# Design review: a minibinder for a Plesiomonas shigelloides protein

The binder covered a mostly helical surface on a putative phage associated protein from Plesiomonas shigelloides, where methionines, valines and leucines lay among charged and polar side chains.

Target sequence: MSFQAMAEAVKAPLAGSNKLVLIMMAHCADDVGLCSVSQVSLSEVTGLSEKTIRSIISRLKKTGYLSVAKVGHSGKPTVYQLHLKQNTGSEEV

The 72-residue starting binder met this surface with helix 1, helix 3 and an N-terminal loop.

Starting sequence: SSLFGSKNPAEIILEIGSPLVKVLAEETGDPKKVEKLEKKVNELAEEAEKSKKSKGEILEDFVKLLEEAFNQ

A model of the two together, with the target as the first chain:
């Protein structure tokens, strides 16, 4: 878990539910930014539908806050790489 | 992971809030901001235990207090 990644998620220019999900994923991430959290678990904790969670994750991918490290399948969630530990706002991937 | 699936909102608030209080303390030169965030995190966790608010409403309030602390 990277505390700096969590703080960067809080600072991200995102609206409430999107920011909440990103913060939760940052909390679940390991020290290199890999996060293996299920969309079902995110849905349960937030009270948002799984469809909404899927849309949020898709948006976070599109805007560069995460990418897929390993595609999930039945019984195993997708592993995401978070892109939050950088302290420079001008750096691009 | 399934860790969030078994936790109530108060546990989530404290689990996420504690690391963020520490980060704020490292990033800011204003100890009043740190004390205020820590107090509000604890108050919201207590509210979550007693509140009739939904899980989503509590956590939305939580995001707002974090934004206030880090975006000031």
């Amino acid at each position: 878990m990277s505390f700096q990644a969590m703080a960067e998620a809080v600072k991200a220019p995102l609206a409430g539910s999107n920011k909440l999900v990103l913060i939760m994923m940052a909390h679940c991430a390991d020290d290199v930014g890999l996060c293996s959290v299920s969309q079902v678990s995110l849905s349960e904790v937030t009270g948002l539908s799984e469809k909404t969670i899927r849309s949020i994750i898709s948006r976070l991918k599109k805007t560069g806050y995460l990418s897929v490290a390993k595609v999930g399948h039945s019984g195993k969630p997708t592993v995401y790489q978070l892109h939050l530990k950088q302290n420079t706002g001008s750096e691009e991937v | 992971s399934s860790l969030f699936g078994s936790k109530n909102p108060a546990e989530i608030i404290l689990e996420i809030g504690s690391p963020l209080v520490k980060v704020l303390a490292e990033e800011t030169g204003d100890p009043k901001k740190v004390e205020k965030l820590e107090k509000k995190v604890n108050e919201l966790a207590e509210e979550a235990e007693k509140s009739k608010k939904s899980k989503g409403e509590i956590l939305e309030d939580f995001v707002k207090l974090l934004e206030e602390a880090f975006n000031q």

All structures and binding effects described here were computed, and none was measured. Each round was compared with the reference, the best design up to that point.

## Round 1: Val63Gln

With Val63Gln, the binder was expected to bind about as tightly. On helix 3, valine had rested against target Lys19 and Leu20. Glutamine kept the lysine contact and exchanged the leucine for a hydrogen bond to the target's Gly16 backbone, apparently an even trade. It was not kept.

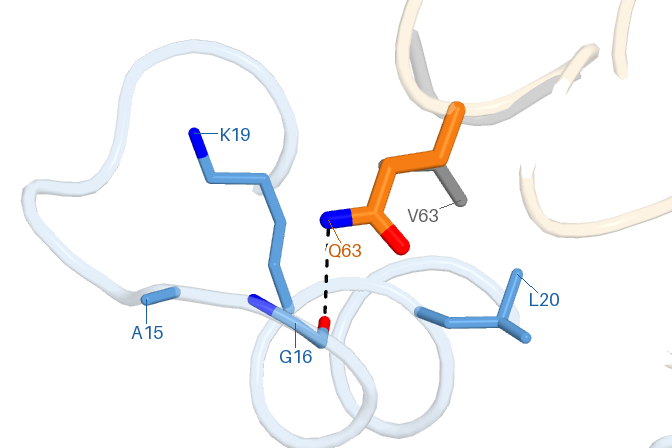
Val63Gln beside target Gly16, Lys19 and Leu20, with the old side chain gray, the new one orange and target residues blue. Only one of the repeated predictions is pictured each time, with dashes for its possible hydrogen bonds; the text counts only contacts that most of the models share.

## Round 2: Lys55Met and Gly56Asn

For Lys55Met with Gly56Asn, the computed verdict was neutral. On helix 3, methionine lost the lysine's hydrogen bond to the target's Glu44 backbone, but kept target Val45 and added Thr46. Asparagine, like glycine, only grazed the surface. The reference stood.

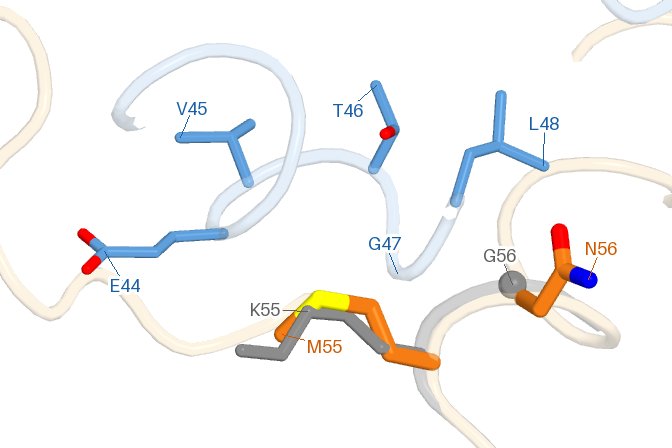
Lys55Met and Gly56Asn near target Glu44 through Leu48.

## Round 3: Phe4Gln and Lys55Phe

After Phe4Gln and Lys55Phe, predicted affinity worsened. The binder's loop residue Phe4 had nestled against target Met24, Cys28, Val37 and Val45, whereas glutamine found no lasting contact. Binder Phe55 met target Val45 and Gly47 but lacked the lysine's hydrogen bond. Removing a ring from a nonpolar patch was a plausible cost, though neither mutation was tested alone.

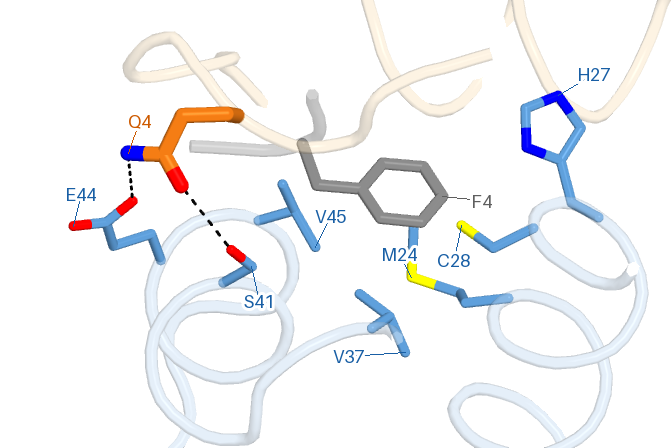
Phe4Gln near target Met24, Cys28, Val37 and Val45.

## Round 4: Phe70Arg

With Phe70Arg, the binder was expected to bind far less tightly. This helix 3 ring had covered target Ala7, Val10 and Lys11, and arginine reached only the last two. It probably fitted the nonpolar surface poorly while bringing a positive charge close to the lysine. New contacts elsewhere did not compensate.

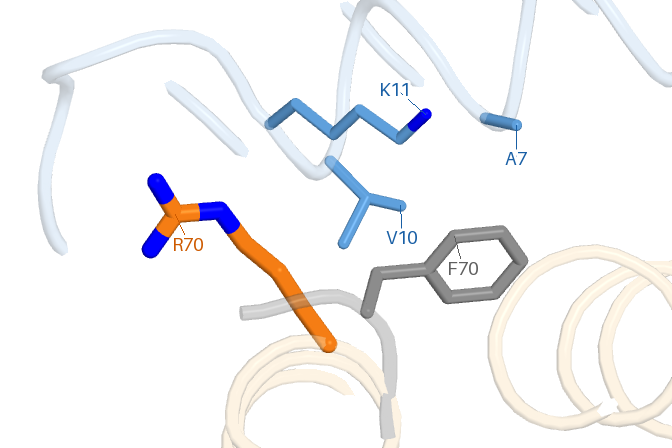
Phe70Arg beside target Ala7, Val10 and Lys11.

## Round 5: Lys7Val

For Lys7Val, the computed verdict was a gain. The lysine, in the binder's loop, had no stable partner, while valine lay against target Glu44. Binder Leu3 also reached target Val37 and binder Phe4 reached target His27, although binder Lys55 left target Val45. The compact, branched side chain may have helped seat the loop. This design became the reference.

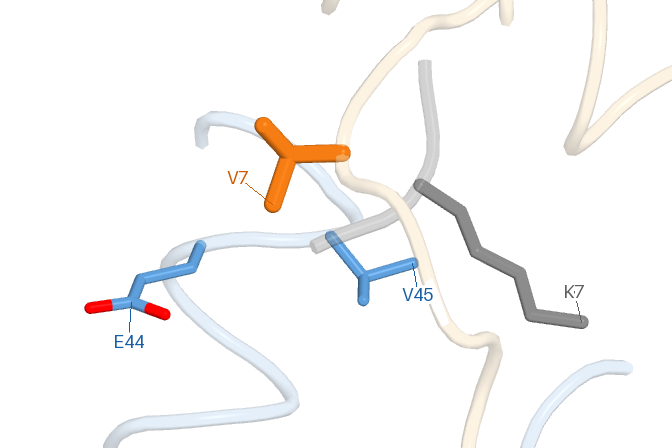
Lys7Val near target Glu44 and Val45.

## Round 6: Pro19Ala

After Pro19Ala, predicted affinity fell. In helix 1, proline had touched target Phe3 and Met6, and alanine retained only Phe3. The smaller side chain probably left the methionine less well covered, though the binder's loop contacts also shifted. Proline stayed.

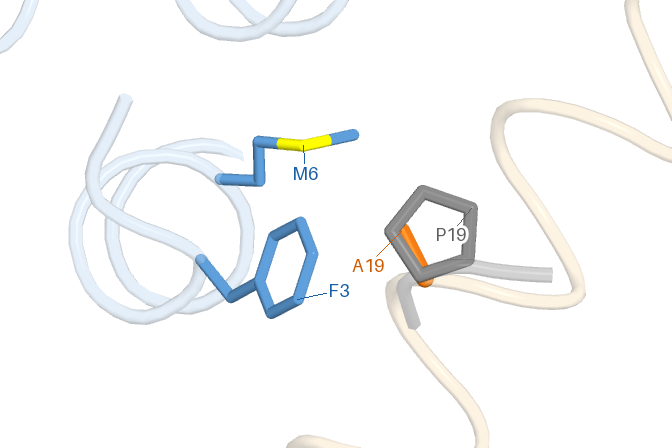
Pro19Ala beside target Phe3 and Met6.

## Round 7: Val23Ala and Gly56Val

With Val23Ala and Gly56Val, the binder was expected to bind more tightly. On helix 1, alanine kept target Phe3 but gave up Ala7. On helix 3, where glycine had only skimmed target Thr46, valine reached Gly47 and Leu48. Binder Pro19 also gained target Met1, and binder Glu60 formed a hydrogen bond to target Ser17. Valine may have filled vacant space, but its share of the gain could not be separated. Both mutations entered the reference.

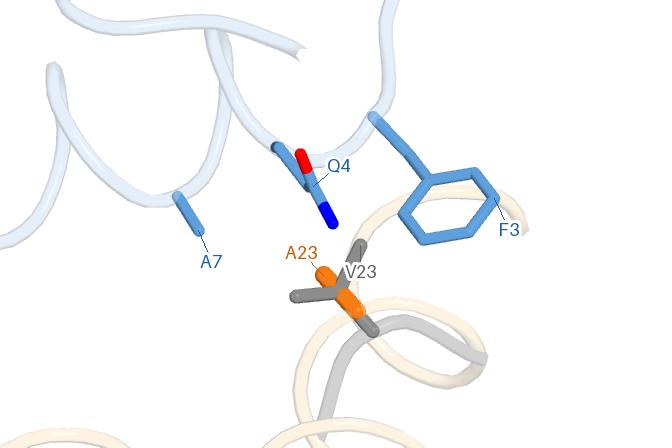
Val23Ala near target Phe3, Gln4 and Ala7.

## Round 8: Leu66Tyr

For Leu66Tyr, the computed verdict was a large loss. Both side chains touched target Val10 from helix 3, so that contact did not explain it. Elsewhere, some contacts formed while binder Ile16, Val56 and Glu67 lost their packing against target Met6, Gly47 and Lys19, respectively. The bulkier ring may have disturbed how the helices sat.

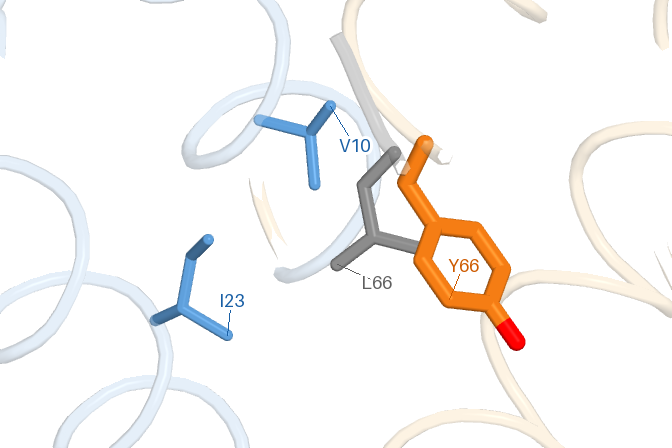
Leu66Tyr beside target Val10 and Ile23.

## Round 9: Phe4Leu and Ile16His

After Phe4Leu and Ile16His, predicted affinity dropped sharply. In the reference, binder Phe4 had contacted target Met24 and Val45, and binder Ile16, on helix 1, had spanned target Met6, Met24 and His27. The variant could not be placed reliably on the target, leaving no new contacts to interpret. A smaller loop residue and a more polar helix residue may both have weakened the nonpolar cluster.

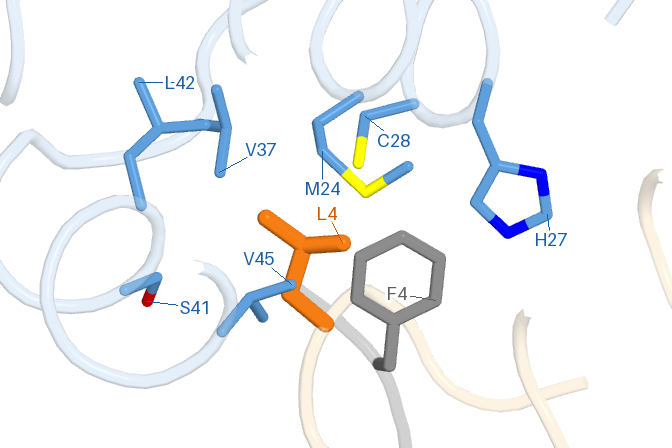
Phe4Leu near target Met24, Cys28, Val37 and Val45.

## Round 10: Glu27Tyr

With Glu27Tyr, binding was expected to be about as tight. The helix 1 glutamate had formed a salt bridge with target Lys11. Tyrosine leaned on that lysine instead, while binder Phe70 lost touch with it. The salt bridge appeared replaceable, but the reference was unchanged.

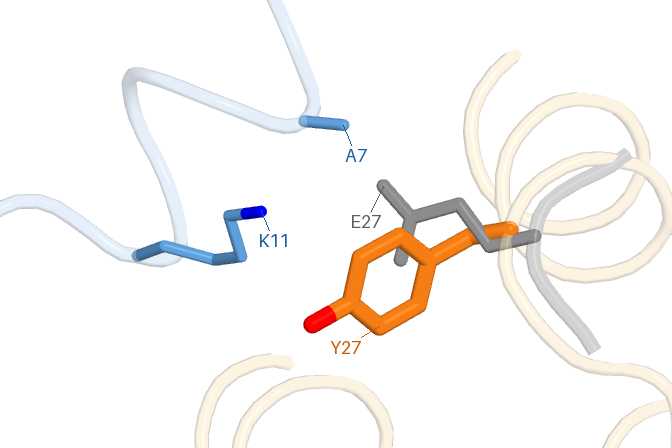
Glu27Tyr beside target Ala7 and Lys11.

## Round 11: Glu15Met and Leu20Trp

For Glu15Met with Leu20Trp, the computed verdict was a heavy loss. On helix 1, binder Leu20 had fitted against target Met6, Ala7 and Val10, of which tryptophan kept only Met6. Methionine scarcely reached target His27, where glutamate had rested. Binder Ile16 and Pro19 also lost target Met6, suggesting that the large ring crowded its neighbours away, although the pairing left the cause uncertain.

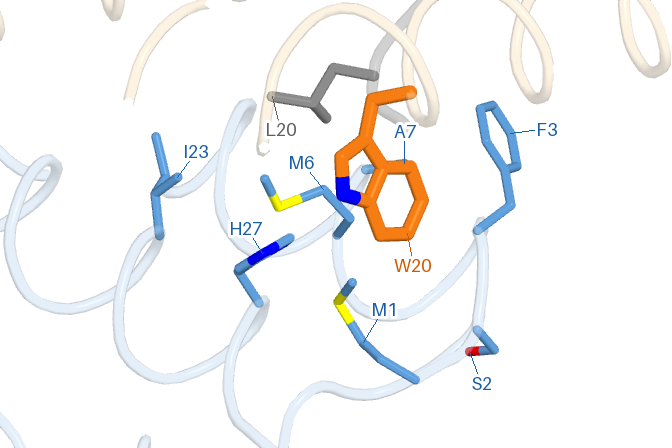
Binder Leu20Trp near target Phe3, Met6, Ala7 and Ile23.

## Round 12: Glu26Lys and Glu27Leu

After Glu26Lys and Glu27Leu, predicted affinity was roughly maintained. On helix 1, lysine settled against target Phe3, which glutamate had only brushed. Leucine gave up the salt bridge to target Lys11 and hardly met Ala7, and binder Phe70 again lost that lysine. The bridge once more seemed dispensable. Neither mutation was kept.

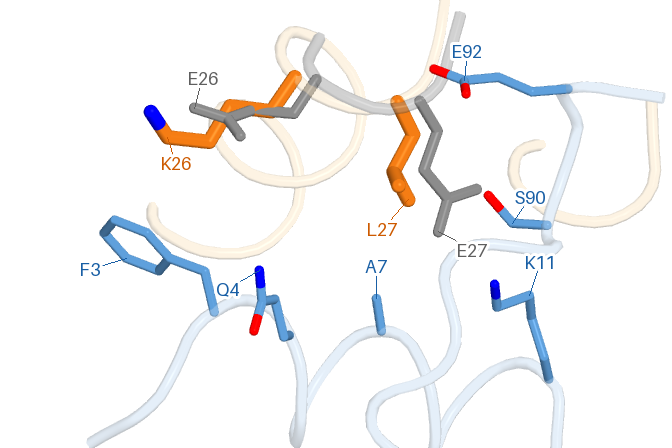
Glu26Lys and Glu27Leu near target Phe3, Gln4, Ala7 and Lys11.

## Round 13: Val7Thr and Ile12Val

With Val7Thr and Ile12Val, the binder was expected to hold about as tightly. Threonine, shaped much like valine, preserved the loop's contact with target Glu44, and the shortened helix 1 residue still reached target Val45. These conservative changes were not carried forward.

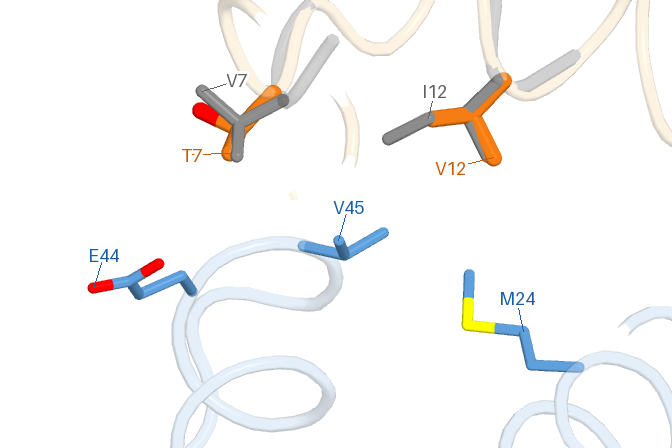
Val7Thr and Ile12Val beside target Met24, Glu44 and Val45.

## Round 14: Phe4Trp and Ile16Ser

For Phe4Trp with Ile16Ser, the computed verdict was a large loss. Tryptophan kept target Met24 and Val45 and added His27 and Cys28. Serine made only glancing contact with target Met6, Met24 and His27, which isoleucine had covered. Broader loop contact may have failed to offset a gap beneath helix 1, but a cost from tryptophan itself could not be excluded.

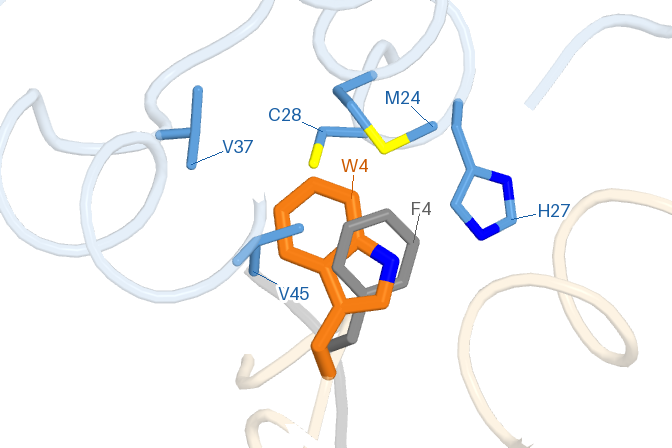
Phe4Trp near target Met24, His27, Cys28 and Val45.

## Round 15: Glu26Ala and Glu60Leu

After Glu26Ala and Glu60Leu, predicted affinity improved. On helix 3, leucine exchanged the glutamate's hydrogen bond to target Ser17 for packing against target Gly16 and Leu20. Alanine remained at the fringe of target Phe3, and binder Val56 lost target Gly47. Burying more nonpolar surface could explain the gain, although neither mutation was isolated. Both joined the reference.

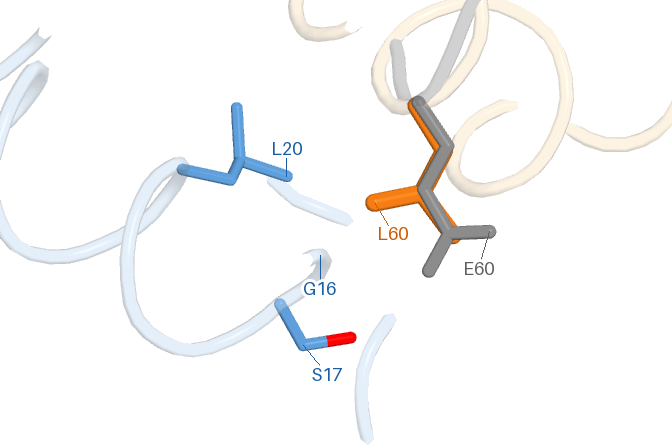
Glu60Leu beside target Gly16, Ser17 and Leu20.

## Round 16: Glu15Asp and Glu67Pro

With Glu15Asp and Glu67Pro, the binder was expected to bind less tightly. Proline touched target Val10 but gave up the glutamate's packing and salt bridge with target Lys19, and may have strained helix 3. At binder position 15, a backbone hydrogen bond replaced packing against target His27, which binder Ile16 also lost. Either mutation could have been responsible.

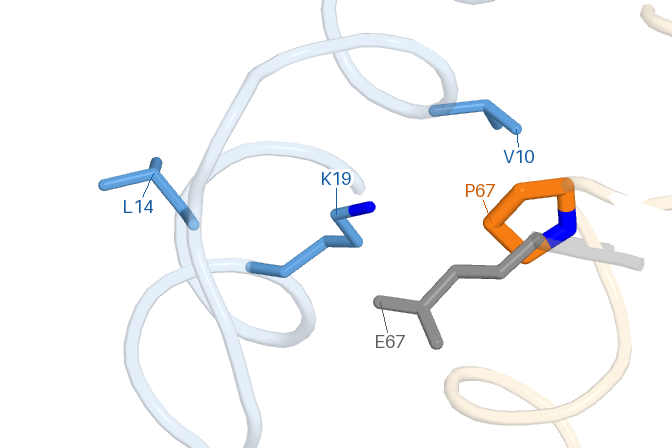
Glu67Pro near target Val10, Leu14 and Lys19.

## Round 17: Pro19Tyr and Lys22Ile

After Pro19Tyr and Lys22Ile, predicted affinity held about level. On helix 1, tyrosine kept target Met1 and Met6 and added Phe3 and His27. Isoleucine firmed up a marginal contact with target Phe3, while binder Leu3 lost target Val45. The contacts did not explain why the wider coverage brought no gain, and the reference stood.

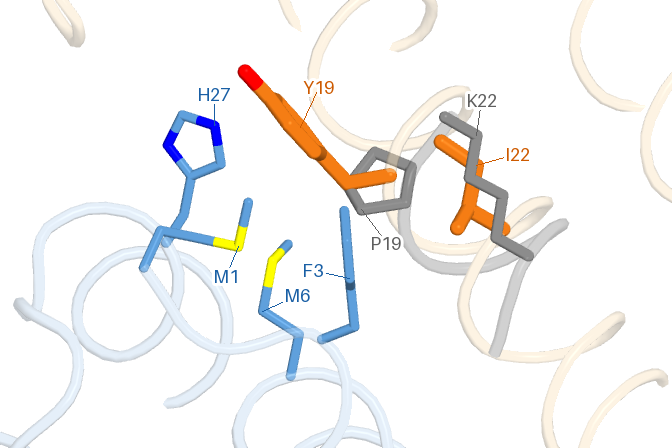
Pro19Tyr and Lys22Ile beside target Met1, Phe3, Met6 and His27.

## The final design

The best design came from round 15 and carried Lys7Val, Val23Ala, Glu26Ala, Gly56Val and Glu60Leu. It was predicted to bind far better than the starting binder, with a confidently modelled interface.

Final sequence: SSLFGSVNPAEIILEIGSPLVKALAAETGDPKKVEKLEKKVNELAEEAEKSKKSKVEILLDFVKLLEEAFNQ

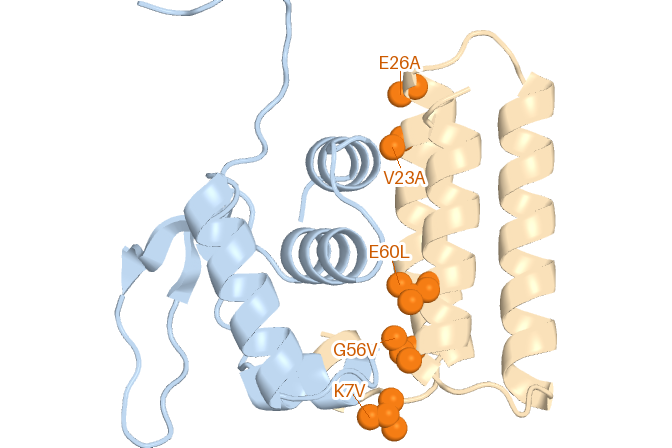
The final complex, with the target pale blue, the binder pale orange and side chains that differ from the start as orange spheres.

## What this target wants from a binder

The predictions favored closely sized nonpolar side chains over target Met6, Ala7 and Val10: isoleucine at binder position 16, leucines at 20 and 66, and phenylalanine at 70. Single mutations supported the choices at 66 and 70, while the evidence for 16 and 20 came from pairs. Binder position 19 fared best when it reached target Met6, as proline and tyrosine did.

In the binder's loop, the favored arrangement had Leu3 and Phe4 covering target Met24, Cys28, Val37 and Val45, with a small branched residue at binder position 7 against target Glu44. On helix 3, Val56 and Leu60, each introduced alongside an alanine on helix 1, extended the nonpolar face formed by binder Leu59 and Val63. Binder Glu67 seemed worth keeping opposite target Lys19, whereas binder position 27 tolerated losing its salt bridge.

The predictions disfavored arginine at binder position 70, tyrosine at 66 and alanine at 19, along with pairs that replaced Phe4, made position 16 polar, or put tryptophan at 20 or proline at 67.